# Tuning a minibinder against an NTF2 family protein

The target was a nuclear transport factor 2 (NTF2) family protein from Sphaerisporangium, possibly a single domain of it. Its binding site spanned strands, loops and a helical face, mixing hydrophobic, polar and charged side chains.

Target sequence: MDVIERYFQVAQRQDHEGVAACFSEDGVVVDEGRAYRGRPEIQGWREATAGTWTYTVTVLDTEHLGGQEYKAHTLVRGDFPGGEVKLTFRFTLRDGLIARLHIGEQP

Starting binder, 80 residues: SAEPERVTVRARVNGRLKEIEFERVDGRYEPAPEQRGFPAPQRLFLRDAVNNADDPLARRVAREVLERIERRFREDRENQ

Here is the predicted structure of the unmutated complex.
């Protein structure tokens, strides 16, 4: 199971420690302009998403952008206004782990 | 001191009451630490709350935070 597939699997079941373990020790998440650096902060980022919203993430497609960079287009459905939002996850991999994840809304 | 240290923004979403708690940090309202993750649903919630929260202070806080988020979004796109 590749690390991108593992990321979505463990995130879906709210395994926050498992999400952090998908990253390199110095890994970074940038989620709509907020950065979380290193596994403890990344775990905290996931823990902070629990409880406010109930949602599912569906991976619509994945693109290899070249080198160690990949993009996943996702549909998030949940109990927030509008009920859904499309988000793009851009992964930079290193040594089989995620070195950087950027999450944002595609224009 | 005119500004409360904490403000709760509440709005109904599909008949259910949802809320985000804000605290003052360096003169600005930020989501409480346990609610800072997953900004896209939060942004969509605040967009609704600007018009639909019952408390005028909550509407003002939602507007201020939303404007800051949207400015950051514009800057993030310009750096891609």
């Amino acid at each position: 199971m590749d690390v991108i597939e593992r990321y979505f699997q463990v995130a879906q079941r709210q395994d926050h420690e498992g999400v952090a373990a998908c990253f390199s020790e110095d890994g970074v998440v940038v989620d709509e302009g907020r950065a979380y650096r290193g596994r403890p902060e990344i775990q905290g980022w996931r823990e902070a998403t629990a409880g406010t919203w109930t949602y599912t993430v569906t991976v619509l497609d994945t693109e290899h952008l070249g080198g160690q960079e990949y993009k996943a287009h996702t549909l998030v459905r949940g109990d927030f206004p509008g009920g859904e939002v499309k988000l793009t996850f851009r992964f930079t991999l290193r040594d089989g782990l995620i070195a950087r994840l950027h999450i944002g809304e595609q224009p | 001191s005119a500004e409360p240290e904490r403000v709760t923004v509440r709005a109904r979403v599909n008949g259910r009451l949802k809320e985000i708690e804000f605290e003052r940090v360096d003169g600005r309202y930020e989501p409480a630490p346990e609610q800072r993750g997953f900004p896209a649903p939060q942004r969509l919630f605040l967009r609704d709350a600007v018009n639909n929260a019952d408390d005028p202070l909550a509407r003002r806080v939602a507007r201020e935070v939303l404007e800051r988020i949207e400015r950051r979004f514009r800057e993030d796109r310009e750096n891609q």

Every structure and outcome here reflects how a prediction model saw the interface, and none was measured in a lab. Each design made one change to the current lead, meaning the best binder up to that point.

## Helix 1 and the target's aromatic loops

L44D scored far below the starting binder. The leucine, in binder helix 1, had rested against target F80 and V85, and with aspartate there the binder could not be placed reliably. Burying a carboxylate against nonpolar groups strips away its water without offering a partner, which probably explains the drop.

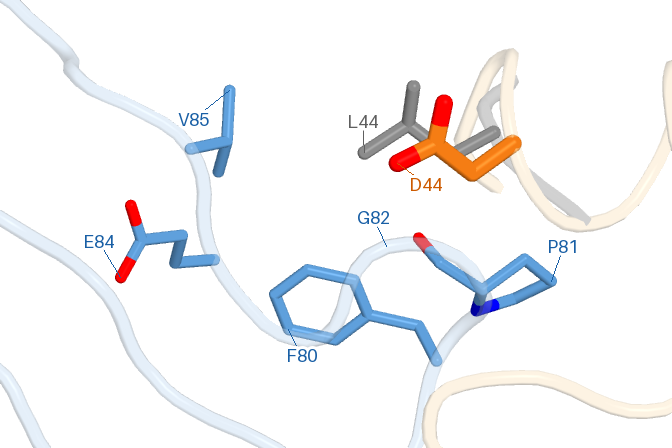
L44D laid onto the earlier pose near target F80, P81 and V85, with the old side chain gray, the new one orange and target residues blue. These views use one predicted model apiece and draw its polar contacts as dashes; the discussion ignores those that don't recur across predictions.

D48L came out about level with the current lead and was not kept. Both side chains met target P81 from helix 1, so extra hydrophobicity apparently bought little. Elsewhere, binder Q35 gained a hydrogen bond to target T52, while binder K18 lost its packing against target D79 and binder R72 its hydrogen bond to the target E32 backbone.

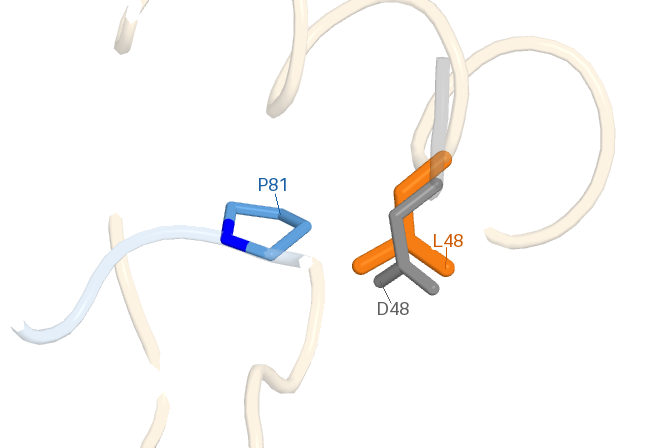
D48L beside target P81.

With F45E, the binder was predicted to bind far more weakly. This helix 1 phenylalanine had lain against target W53, and the variant had no dependable pose. Glutamate likely made a poor substitute because it put a charge where a broad, nonpolar ring had covered the tryptophan.

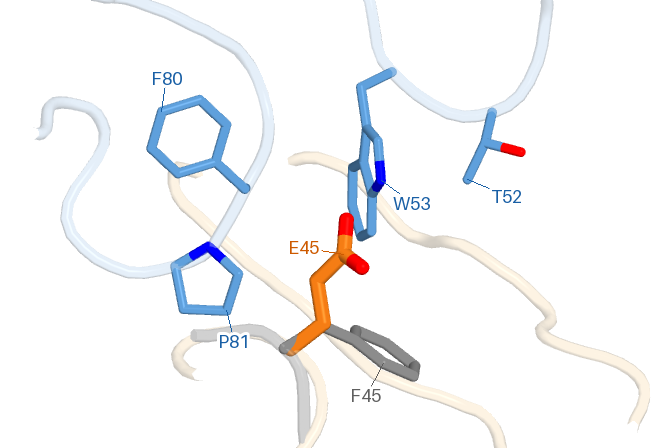
F45E superimposed on the earlier pose, with target T52, W53, F80 and P81.

## Contacts from the loop, helices and first strand

G37P fell behind in the prediction. The glycine, in the binder loop before helix 1, had only grazed target Y36, W45, A48 and T49, yet proline left the docking uncertain. Such light contacts explain little, though proline may have ruled out a backbone shape open to glycine.

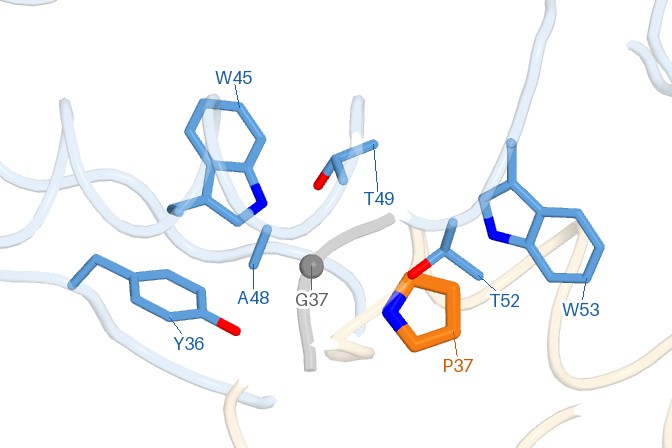
G37P among target Y36, W45, A48 and T49.

R72H scored below the current lead. From binder helix 2, arginine had hydrogen-bonded to the backbone of target E32 and touched G33, despite the like charge of target R34 nearby. Histidine gave no trustworthy placement, perhaps because it lacked arginine's reach to that loop.

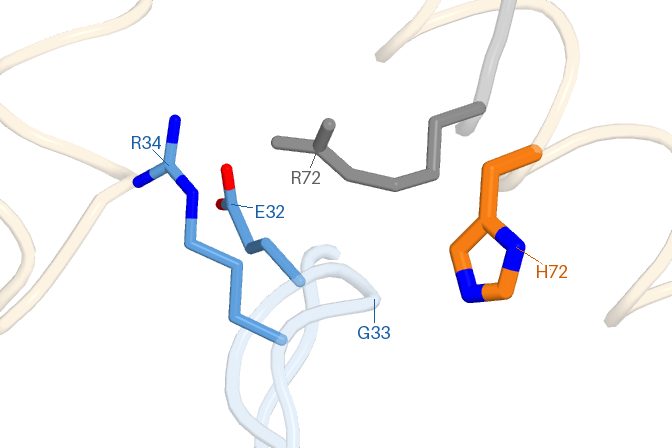
R72H with target E32, G33 and R34.

A40H came out far behind in the prediction. The alanine's methyl group, on helix 1, had fitted against target L87, and the histidine variant could not be docked with confidence. A ring was probably too bulky for that space.

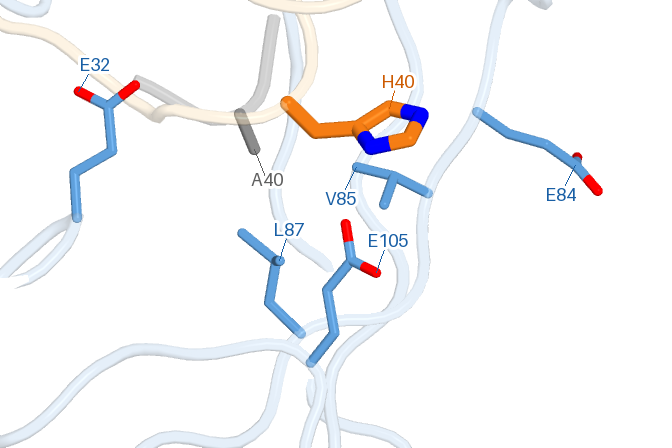
A40H near target E32, V85, L87 and E105.

Predicted binding was much weaker with V13E. Valine in binder strand 1 had nestled against target F80 and P81, whereas glutamate left the binding mode unresolved. As at binder position 44, the likely problem was a charge pressed against a nonpolar surface.

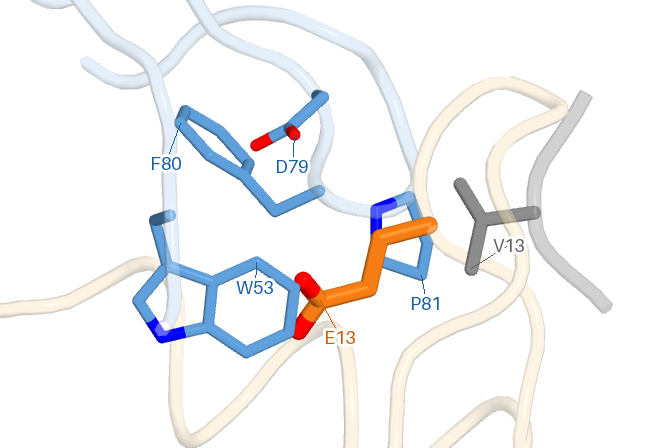
V13E overlaid on the earlier pose, alongside target W53, D79, F80 and P81.

## The target's acidic patch

R43T scored far below the current lead, which was still the starting binder. The helix 1 arginine had formed salt bridges with target E32 and E105, and no convincing complex emerged without it. Threonine, being short and neutral, presumably could neither reach those carboxylates nor offset their charge.

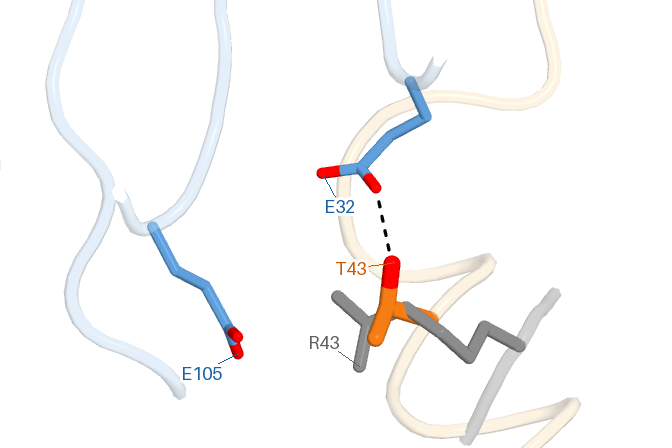
R43T with target E32 and E105.

F73R came out ahead in the prediction and became the current lead. Phenylalanine in helix 2 had leaned against target E32 and E105 without complementing their charge. Arginine preserved the packing against E32 and formed salt bridges with both glutamates. This suggests that a hydrophobic residue facing acids is worth questioning, even when it already makes contact.

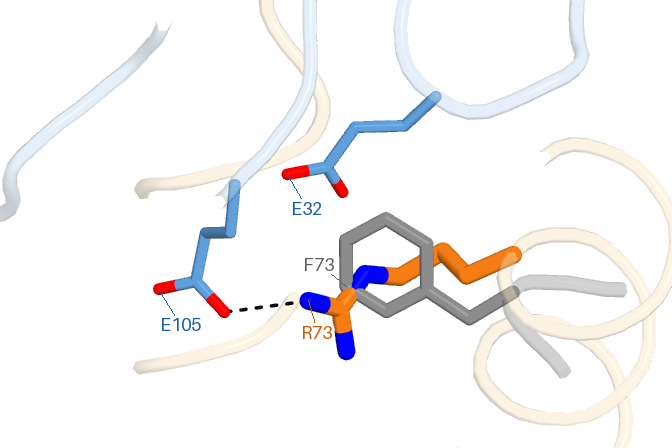
F73R beside target E32 and E105.

Adding P39A gave a design predicted to bind much more tightly, and it was carried forward with F73R. Near the start of helix 1, proline had contacted target D31 and E32. Alanine retained those contacts and added a backbone hydrogen bond to D31, while neighboring binder F38 picked up target I103. Proline has no backbone NH to donate, so restoring that group is a plausible source of the gain.

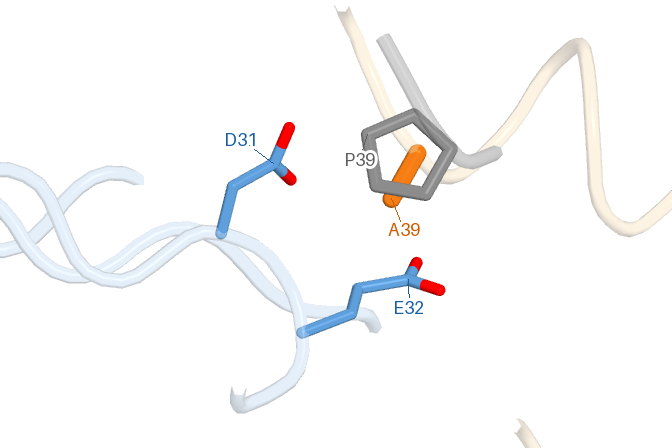
P39A next to target D31 and E32.

## Helix 1 and the loop leading into it

L44V scored below the P39A/F73R lead. Valine still touched target F80 but exchanged leucine's contact with V85 for one with P81, and binder V13 gained contact with target D79. Taken with L44D, this suggests that the position needed both nonpolar character and enough length to span target F80 and V85.

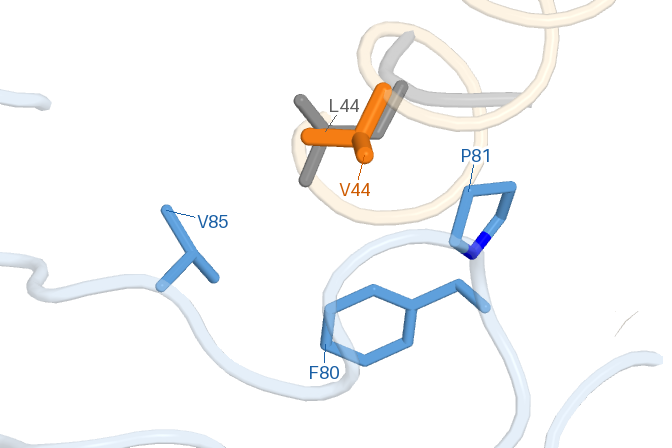
L44V with target F80, P81 and V85.

R36Y made little difference to the prediction and was set aside. In the current lead, this loop arginine sat near the like charge of target R34 and made a backbone hydrogen bond to target Y36. The new tyrosine instead lay against target R34 and hydrogen-bonded to it, but the backbone bond disappeared, as did binder E30's salt bridge to that arginine. The gains and losses may have canceled.

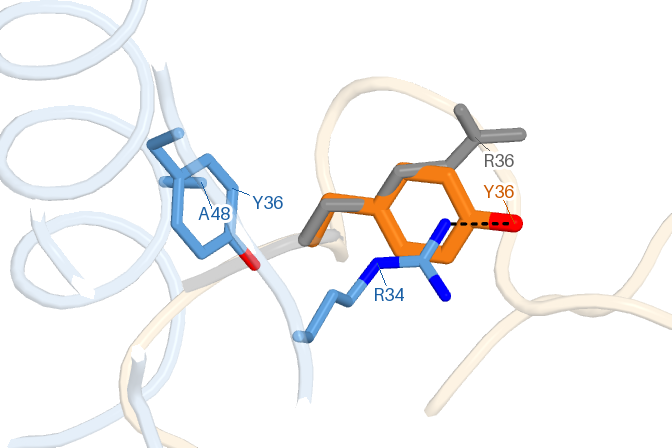
Binder R36Y near target R34, Y36 and A48.

A39G scored on a par with the current lead, so alanine stayed. Glycine kept the backbone hydrogen bond to target D31 but gave up the packing against D31 and E32, while binder V13 gained contact with target D79. That supported the idea that the earlier gain at this position owed more to a free backbone NH than to alanine's methyl group.

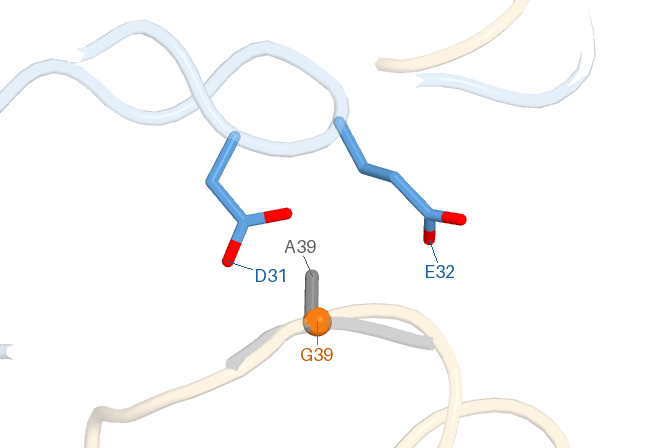
A39G beside target D31 and E32.

The prediction was essentially unchanged by R36N, which was not adopted. Asparagine touched and hydrogen-bonded to target R34 while preserving the backbone bond to target Y36, and binder D76 gained contact with target E32. Since neither neutral replacement helped, repulsion between binder R36 and target R34 was probably a minor cost.

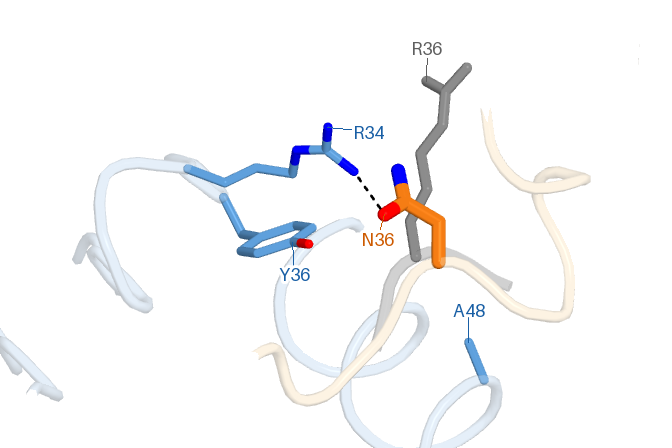
Binder R36N with target R34, Y36 and A48.

E34K scored about the same as the current lead, and glutamate was retained. Either residue at this binder loop position merely brushed target A48. The side chain seemed too peripheral for even a charge reversal to matter.

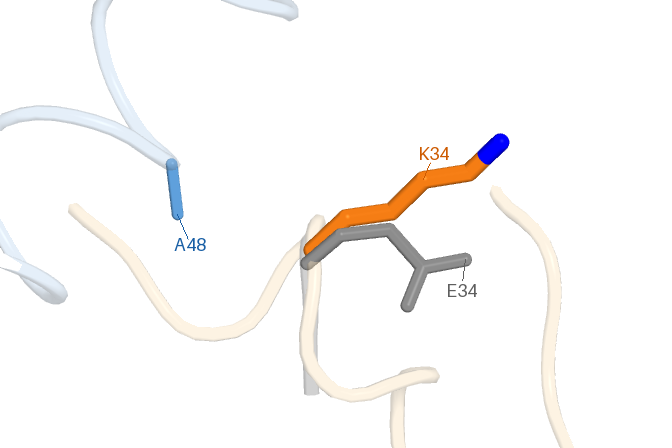
Binder E34K near target A48.

Q35H scored above the current lead and replaced it. The loop glutamine had only skimmed target A48 and T52, whereas histidine hydrogen-bonded to T52. Binder E34 also gained a backbone hydrogen bond to that threonine, binder I20 settled against it, and binder V13 reached target D79. Histidine may have helped seat this whole edge. The bond from position 35 may not be the full explanation, since glutamine made one in the D48L design without a net gain.

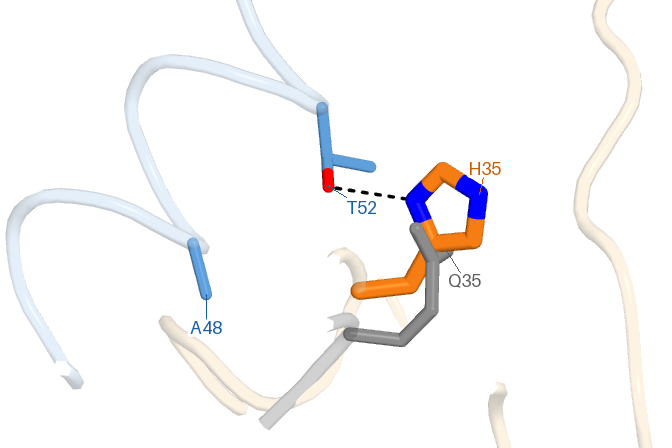
Q35H beside target A48 and T52.

## The interface as a whole

The best design was Q35H/P39A/F73R. It came out far ahead of the starting binder in the prediction, with a confidently modeled interface.

Final sequence: SAEPERVTVRARVNGRLKEIEFERVDGRYEPAPEHRGFAAPQRLFLRDAVNNADDPLARRVAREVLERIERRRREDRENQ

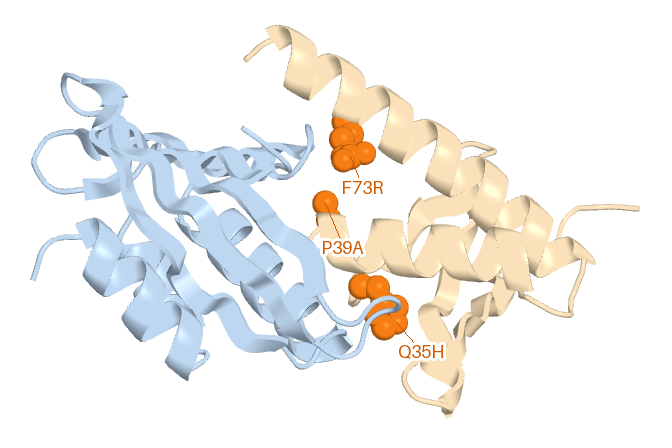
The final complex, with the target pale blue, the binder pale orange and the side chains changed by Q35H/P39A/F73R as orange spheres.

The predictions favored nonpolar cover for target W53, F80, P81 and V85, supplied by binder V13, L44 and F45, with leucine preferred to valine at 44. A small residue suited binder position 40, against target L87. Binder F38 and P41 also made hydrophobic contacts, though neither was varied.

On the polar side, they favored arginines at binder positions 43 and 73 opposite target E32 and E105, alanine or glycine at binder 39 for a backbone bond to target D31, and histidine at binder 35 facing target T52. Binder positions 34, 36 and 48 tolerated the replacements tried.

The binder changes to avoid, according to the predictions, were acidic side chains at 13, 44 or 45, bulk at 40, proline at 37 or 39, and shorter substitutes for the arginines at 43 and 72.